The nanobody in this study covered a patch on a 2'-phosphotransferase from Flustrina, made up of a short beta strand near the C-terminus and the loops and helical turns around it. The patch mixed aromatic and aliphatic side chains with several positively charged ones.

Target sequence: MASGSPLKPNKSGPTHNVKLSKLLSYILRHGAEKEGLHMLPSGYVKVEDLLKHPKFKGYNLDNIRLVVQNNSKQRFQLNEDGAEALIRANQGHSIDVPDLELTKLEPGEIEFAIHGTYEKCVSSIKEKGLSRMRRQHIHMVVDELQPGKVVSGARQSCDYVVRINVAKAQKDGLEFFKSKNNVILCPGDENGVILPKYFYSIHPRIF

Starting nanobody (VHH, 113 residues): QVQLVESGGGLVQPGRSLRLSCAASGYSLDWNAVAWYRQAPGKQRELVASIAGGGSTDYADSVKGRFTISRDNGKNTVYLQMNSLKPEDTAVYYCNVGLGFYWGQGTQVTVSS

Modelled complex:
């Protein structure tokens, strides 16, 4: 009766899916080493190891499948092709992931990218630029903005948009990458920054 | 409604100067890119100069060293200072913002003896 252990607590429902998603994001982007979880160079962690971890008490593989399946931003990749299920974040890491699957963008492939932000951050961004902070990359999306329309693809809570001139930044040696879920990523310059000279515009999300 | 109004065009002799203005309403030029284009009769519209929100400027090779783009955010206006004008600079000059979606009506510049 090995499968009979269905009596283990099973956290499910919308509130638990949000909590699980946030926990996975933390672990897979930032906390794997601190939490004693082995991460492959590709960014994958064994789901079995996650589910044994105290912070994942009450979760199971089906909970993880649902979070991955229902994630509209495609934050996670679940690989069940092998003997063990593996999961990773597709982007947003502060930890080193040397084999992360990113496609380098060639000059001319995109001209602009947008970064969503908040009015309170705008003054600092104008002065100092966009910093990757503790992450490996600054996060952007492909520029699909049309006049008079809400910027799609940026976080719903953002009220300002910084539009980056990717072509100009690439000419100056900055590198841009695309993740499997179509997020645009840039490590910044030597200080981890995209300087204001590369900003095409900064404007309210609705203009 | 976004409106762009170019002004400052006219007829001038070769070697003289003109200053074009692009005044915007309904759209803030502060930290937004503005470009000047020109179109001569029978030719395609070409980029002349641009100023990005972050202040970086670019110029067509044919105008480098003669034209200067600048902005005055207090007046919500962008300028094109055109020095050492040549007959080849004769065109209708257009201001463009909003990722190419907003254009002014244009102002005629004619350089002739």
């Amino acid at each position: 009766m090995a499968s009979g252990s269905p009596l283990k607590p099973n956290k499910s429902g919308p509130t638990h899916n949000v909590k699980l998603s946030k926990l996975l994001s933390y672990i897979l982007r930032h906390g794997a080493e601190k939490e004693g979880l082995h991460m492959l160079p590709s960014g994958y962690v064994k789901v079995e190891d996650l589910l044994k971890h105290p912070k994942f008490k009450g979760y199971n593989l089906d909970n993880i499948r649902l979070v991955v399946q229902n994630n509209s931003k495609q934050r996670f990749q679940l690989n069940e092709d092998g003997a063990e299920a593996l999961i990773r974040a597709n982007q947003g890491h502060s930890i080193d992931v040397p084999d992360l699957e990113l496609t380098k963008l060639e000059p001319g492939e995109i001209e602009f990218a947008i970064h969503g932000t908040y009015e309170k951050c705008v003054s600092s961004i104008k002065e100092k630029g966009l910093s990757r902070m503790r992450r490996q990359h600054i996060h952007m999306v492909v520029d699909e903005l049309q006049p008079g329309k809400v910027v799609s693809g940026a976080r719903q809570s953002c009220d300002y948009v910084v539009r980056i001139n990717v072509a100009k930044a690439q000419k100056d040696g900055l590198e841009f990458f695309k993740s499997k879920n179509n997020v645009i990523l840039c490590p910044g310059d030597e200080n981890g920054v995209i300087l204001p000279k590369y900003f095409y515009s900064i404007h309210p999300r609705i203009f | 409604q976004v409106q762009l109004v170019e002004s400052g065009g006219g007829l001038v002799q070769p070697g003289r100067s003109l200053r074009l203005s692009c005044a915007a309403s309904g759209y803030s030029l502060d930290w937004n890119a503005v470009a000047w284009y020109r179109q001569a009769p029978g030719k395609q519209r070409e980029l002349v100069a641009s100023i990005a929100g972050g202040g970086s400027t670019d110029y067509a090779d044919s105008v480098k060293g003669r034209f200067t783009i600048s902005r005055d955010n207090g007046k919500n206006t962008v300028y094109l200072q055109m020095n050492s004008l040549k007959p080849e600079d004769t065109a209708v000059y257009y201001c463009n913002v909003g990722l190419g979606f907003y254009w002014g009506q244009g102002t005629q510049v004619t350089v002739s003896s």

Residues are numbered sequentially along each chain, so nanobody positions do not follow a standard antibody scheme. Nothing was measured: all structures were modelled, and every effect on binding was a computed judgement of the predicted interface. Each variant was built on the best design up to that point, called the current lead, and compared with it.

The first variant carried G53V in CDR2, where the binder's Gly53 made a backbone-to-backbone hydrogen bond with the target's Tyr200. It scored below the starting design, and the model could no longer place the nanobody with confidence. A backbone bond draws two chains close together, so there may have been no room for a branched valine.

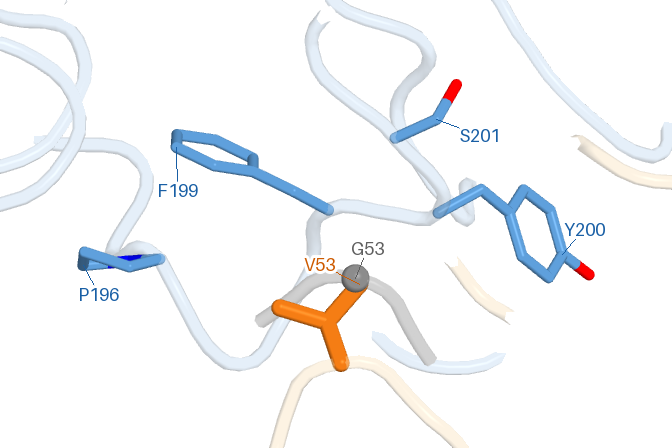
G53V beside target Pro196, Phe199, Tyr200 and Ser201, with the old side chain in gray, the new one in orange and target residues in blue, as in every close-up. In every panel, a dashed line is a polar contact in that particular model; some don't hold up in repeat predictions, and the text doesn't count them.

W31Q altered CDR1. The binder's Trp31 lay against the target's Lys126, Pro196, Phe199 and Ile202, and its backbone was hydrogen-bonded to that of Ile202. This variant came in below the current lead and had no reliable binding pose. Glutamine has the same backbone groups, but its slim, polar side chain probably could not replace a broad ring against so much nonpolar surface.

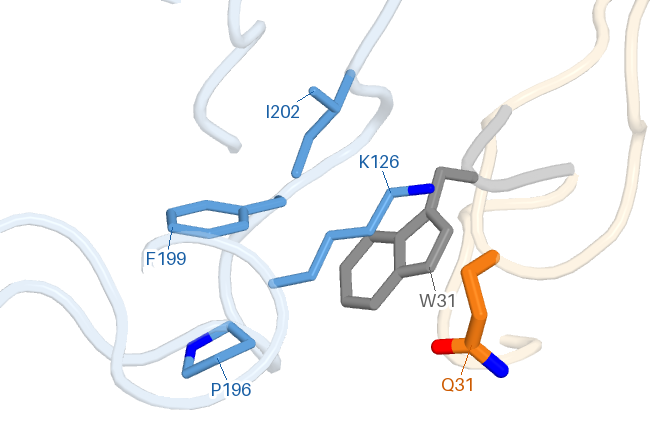
W31Q among target Lys126, Pro196, Phe199 and Ile202.

G53R returned to the glycine whose backbone bonded to target Tyr200, this time with a long, flexible, charged side chain. The score fell below that of the current lead, and the docking was uncertain. Valine and arginine have little in common apart from being larger than glycine, which suggested a lack of space or a backbone shape that only glycine adopts easily.

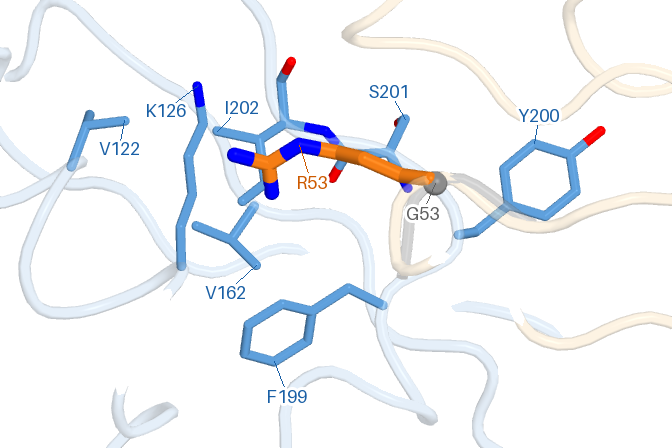
G53R laid onto the earlier design's pose, near target Lys126, Phe199, Tyr200 and Ile202.

D30Y and F101L were made together. The binder's Asp30 in CDR1 only grazed target Lys126 and Ile202, and Phe101 in CDR3 just reached target Leu145. The pair scored below the current lead, with no dependable pose. Losing a negative charge near a lysine may have mattered, but such faint contacts did not explain the result, and neither change was tested alone.

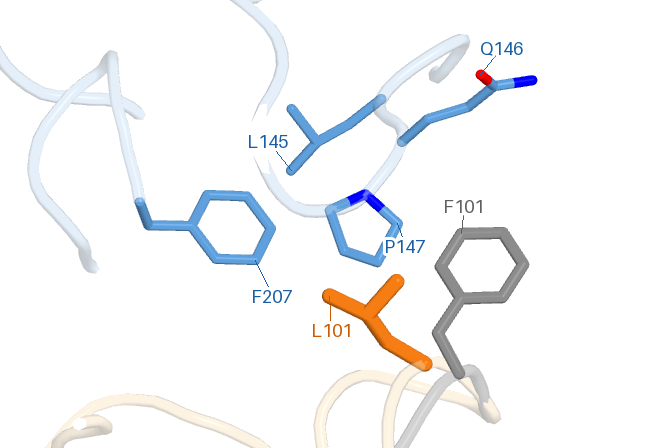
F101L laid onto the earlier design's pose, with target Leu145, Gln146, Pro147 and Phe207.

N32Q lengthened a CDR1 side chain by one methylene group. The binder's Asn32 had rested against the target's Ser201. This variant scored above the starting design and became the current lead. Gln32 formed a hydrogen bond to the backbone of target Ile202, so the extra length probably brought the same amide group within reach of a new partner.

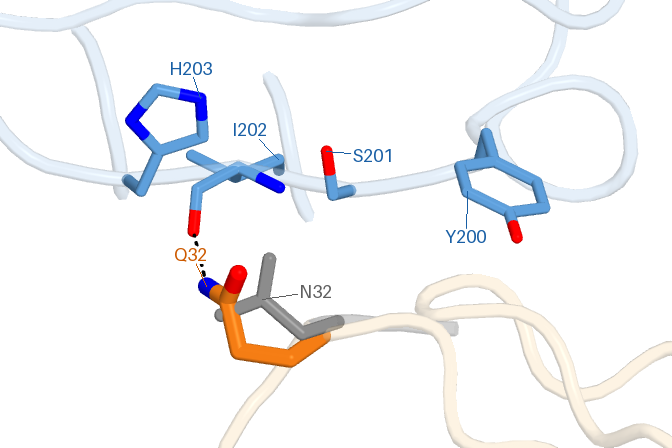
N32Q alongside target Tyr200, Ser201, Ile202 and His203.

The next variant combined G53K, G54D, S56Y and L99I. In the current lead, Gly53 and Gly54 made backbone bonds with target Tyr200 and Phe199 respectively, Ser56 leaned on target Lys168, and Leu99 in CDR3 met the Tyr200 side chain. It scored far below the current lead, and no trustworthy pose emerged. Replacing Gly53 had already been costly twice and was a plausible cause, although the other changes could have added to the loss.

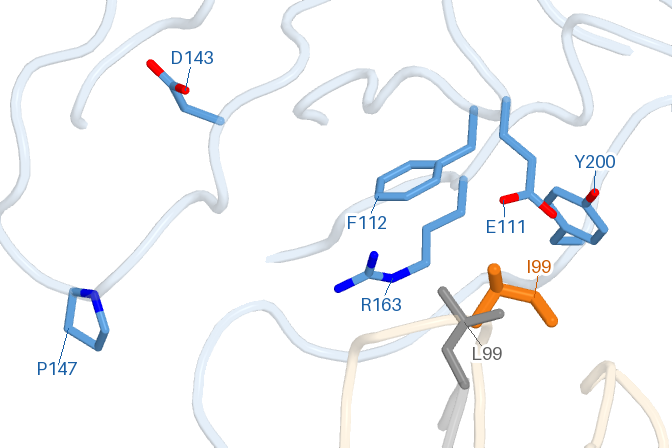
L99I with target Pro147, Arg163 and Tyr200 among the surrounding residues.

D30Q, W31Y, G53S and F101Q were then introduced as a set. By now the binder's Asp30 formed a salt bridge with target Lys126. Trp31 still covered Lys126, Pro196, Phe199 and Ile202, Gly53 still bonded to Tyr200, and Phe101 had no consistent contact. The result was far below the current lead, with the nanobody's placement unresolved. The set removed a charge, shrank a ring and added a side chain at a close backbone contact, and any of these could have contributed.

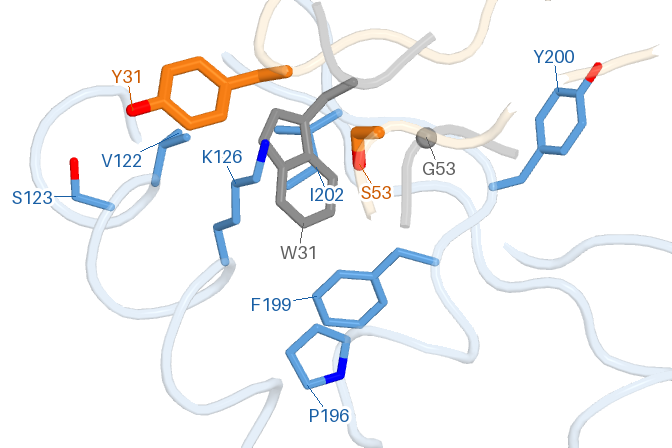
W31Y and G53S near target Lys126, Pro196, Phe199, Tyr200 and Ile202.

G54R and F101W enlarged two binder residues: Gly54, whose backbone bonded to target Phe199, and Phe101, which had no lasting hold on the target. This variant ranked below the current lead. Arg54 lost the backbone bond and merely brushed Pro196, Lys197 and Phe199, while Trp101 found no stable partner. The missing bond was a likely cost, perhaps compounded by a positive charge beside Lys197, though the two changes were not separated.

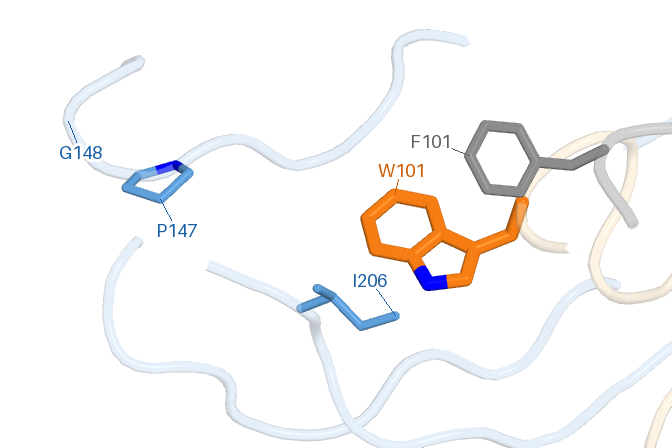
F101W with target Pro147, Gly148 and Ile206.

Q32T put a short, branched residue in place of the binder glutamine that bonded to the backbone of target Ile202. It scored below the current lead. Thr32 made only faint contact with Tyr200 and Ser201, and although the binder's Leu99 gained contact with target Arg163, that did not make up the difference. Threonine was probably too short to do what glutamine had done.

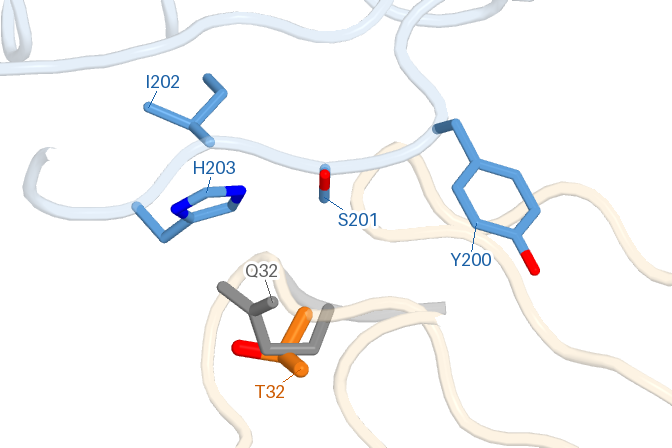
Q32T next to target Tyr200, Ser201, Ile202 and His203.

G98P changed a CDR3 glycine that had no regular contact with the target. The variant scored above the current lead and replaced it. Pro98 itself only skimmed target Leu145 and Tyr200, but the neighbouring Leu99 now lay against target His203. Proline restricts the backbone, so it may have held the loop in a shape that presented its neighbour better. Unlike Gly53 and Gly54, this glycine had no backbone bond to the target to lose.

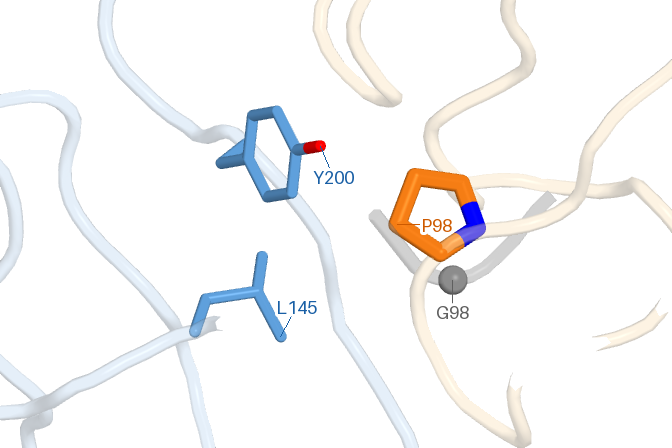
G98P beside target Leu145 and Tyr200.

S28T, Q32E, L99V and G100A followed in one variant. The binder's Ser28 and Gly100 had no persistent target contacts, Gln32 bonded to the Ile202 backbone, and Leu99 sat against His203 and Phe207. Together the changes scored above the current lead, and all were carried forward.

Val99 nestled against target Arg163, Tyr200, His203 and Phe207, and Ala100 also reached Phe207. Elsewhere, the binder's Ala33 regained the backbone bond with Tyr200 seen in the starting design, and Phe101 settled onto Leu145. Thr28 stayed out of contact, while Glu32 gave up the Ile202 bond and only lightly touched Tyr200, Ser201 and His203. A closer nonpolar fit of CDR3 may have outweighed that lost bond, but no single change could be credited.

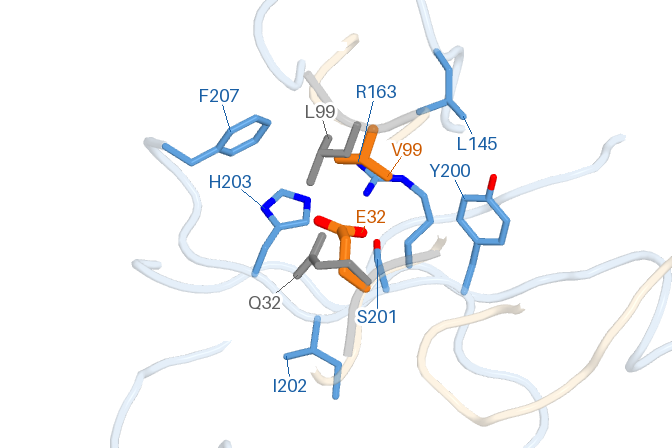
L99V and Q32E with target Leu145, Arg163, Tyr200, Ser201, Ile202, His203 and Phe207.

Y27F and F101G were applied to this design. The binder's Tyr27 in CDR1 was only marginally in touch with target Phe207, whereas Phe101 now lay along Leu145, Gln146 and Pro147. This variant scored above the current lead, so both changes were kept. Phe27 rested fully on Phe207, and Gly101 just skirted Pro147 and Gly148. Meanwhile the binder's Val99 gained contact with Leu145 and a backbone-to-backbone hydrogen bond with Gly148. Removing the ring at 101 may have let CDR3 approach this target loop, and dropping the hydroxyl at 27 may have suited the nonpolar Phe207. Their separate shares were unknown.

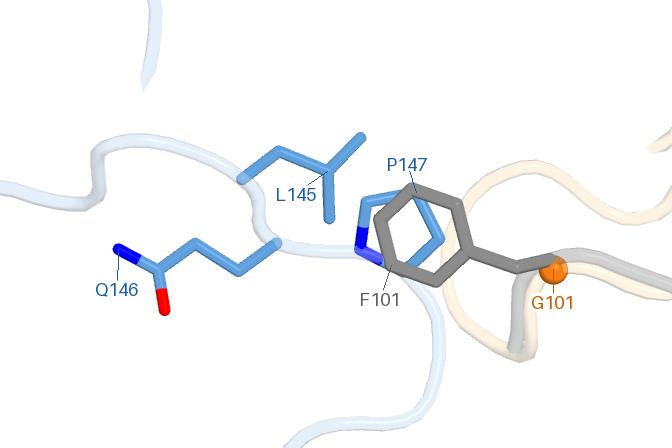
F101G by target Leu145, Gln146 and Pro147.

A33S and G54Y involved two residues bonded to the target's backbone. The binder's Ala33 both bonded to and lay against Tyr200, and Gly54 bonded to Phe199. The score dropped far below that of the current lead, and the model settled on no convincing pose. A bulky ring at 54 could have broken the backbone contact, as arginine apparently had, and a hydroxyl at 33 might have fitted poorly against Tyr200.

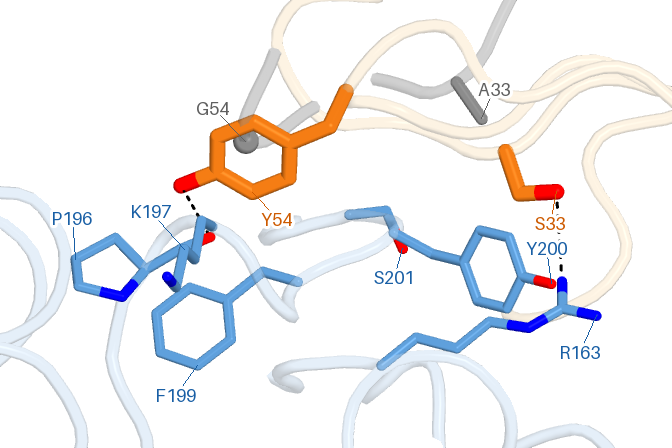
G54Y and A33S near target Arg163, Pro196, Lys197, Phe199, Tyr200 and Ser201.

S56V replaced the CDR2 serine that leaned on target Lys168. It scored about level with the current lead, which was retained. Val56 kept the Lys168 contact and added one with Lys197. Lysine side chains are flexible and usually exposed to water, which may be why touching another brought no clear predicted gain.

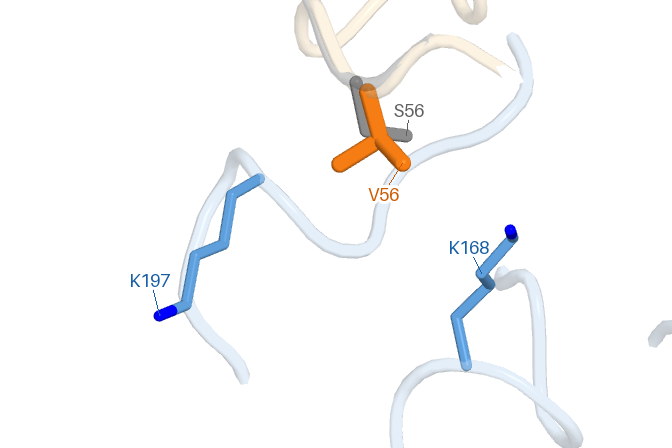
S56V with target Lys168 and Lys197.

Another variant grouped F27Y, W31Y, G54F and S56T. The binder's Phe27 had rested on target Phe207, Trp31 on Lys126, Pro196, Phe199 and Ile202, and Ser56 on Lys168, while Gly54 bonded to the Phe199 backbone. It landed far below the current lead and could not be docked with confidence. The changes at 31 and 54 were the likeliest causes, since every variant that altered either position had lost ground, but this combination could not confirm that.

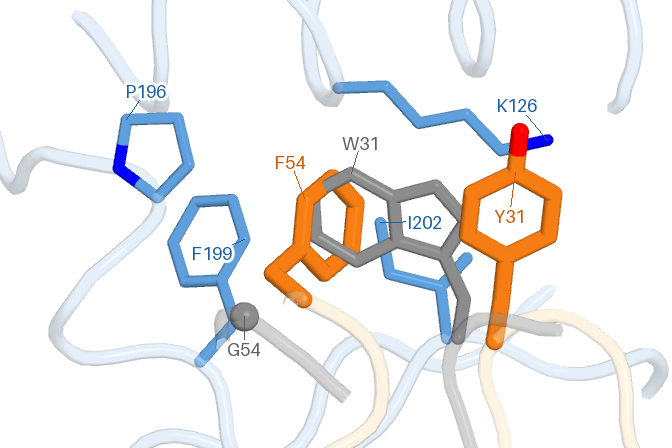
W31Y and G54F among target Lys126, Pro196, Phe199 and Ile202.

The best design overall was the one reached with Y27F and F101G. It differed from the start by Y27F, S28T, N32E, G98P, L99V, G100A and F101G, scored far above it, and had a confidently predicted interface.

Final nanobody: QVQLVESGGGLVQPGRSLRLSCAASGFTLDWEAVAWYRQAPGKQRELVASIAGGGSTDYADSVKGRFTISRDNGKNTVYLQMNSLKPEDTAVYYCNVPVAGYWGQGTQVTVSS

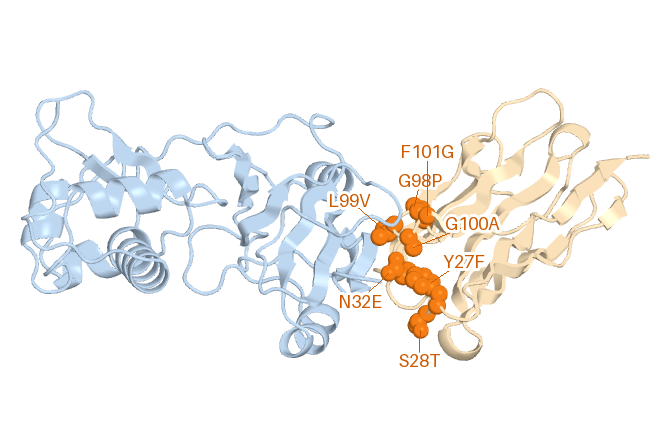
The whole final complex, with the target in pale blue, the binder in pale orange and the side chains that differ from the start as orange spheres.

For this target, the predictions favored a binder that kept its backbone hydrogen-bonded to the stretch from Phe199 to Ile202. Binder positions 31, 33, 53 and 54 carried those bonds, with tryptophan at 31 to cover the nonpolar surface, a small alanine at 33 and glycine at both 53 and 54. Ala52 added contact with target Tyr200.

They also favored a compact, nonpolar CDR3: proline at 98, valine at 99 among the target's Leu145, Arg163, Tyr200, His203 and Phe207, alanine at 100 and glycine at 101. Phenylalanine at 27 joined it against Phe207. Of these, only the proline was tested alone. Position 32 preferred glutamine to the shorter asparagine or threonine, and accepted glutamate in combination, while position 56 took serine or valine about equally.

The changes to avoid, on these predictions, were adding a side chain at 53 or 54 and replacing Trp31 with something smaller. Asp30 near target Lys126 also seemed worth keeping, although it was only ever changed alongside other residues.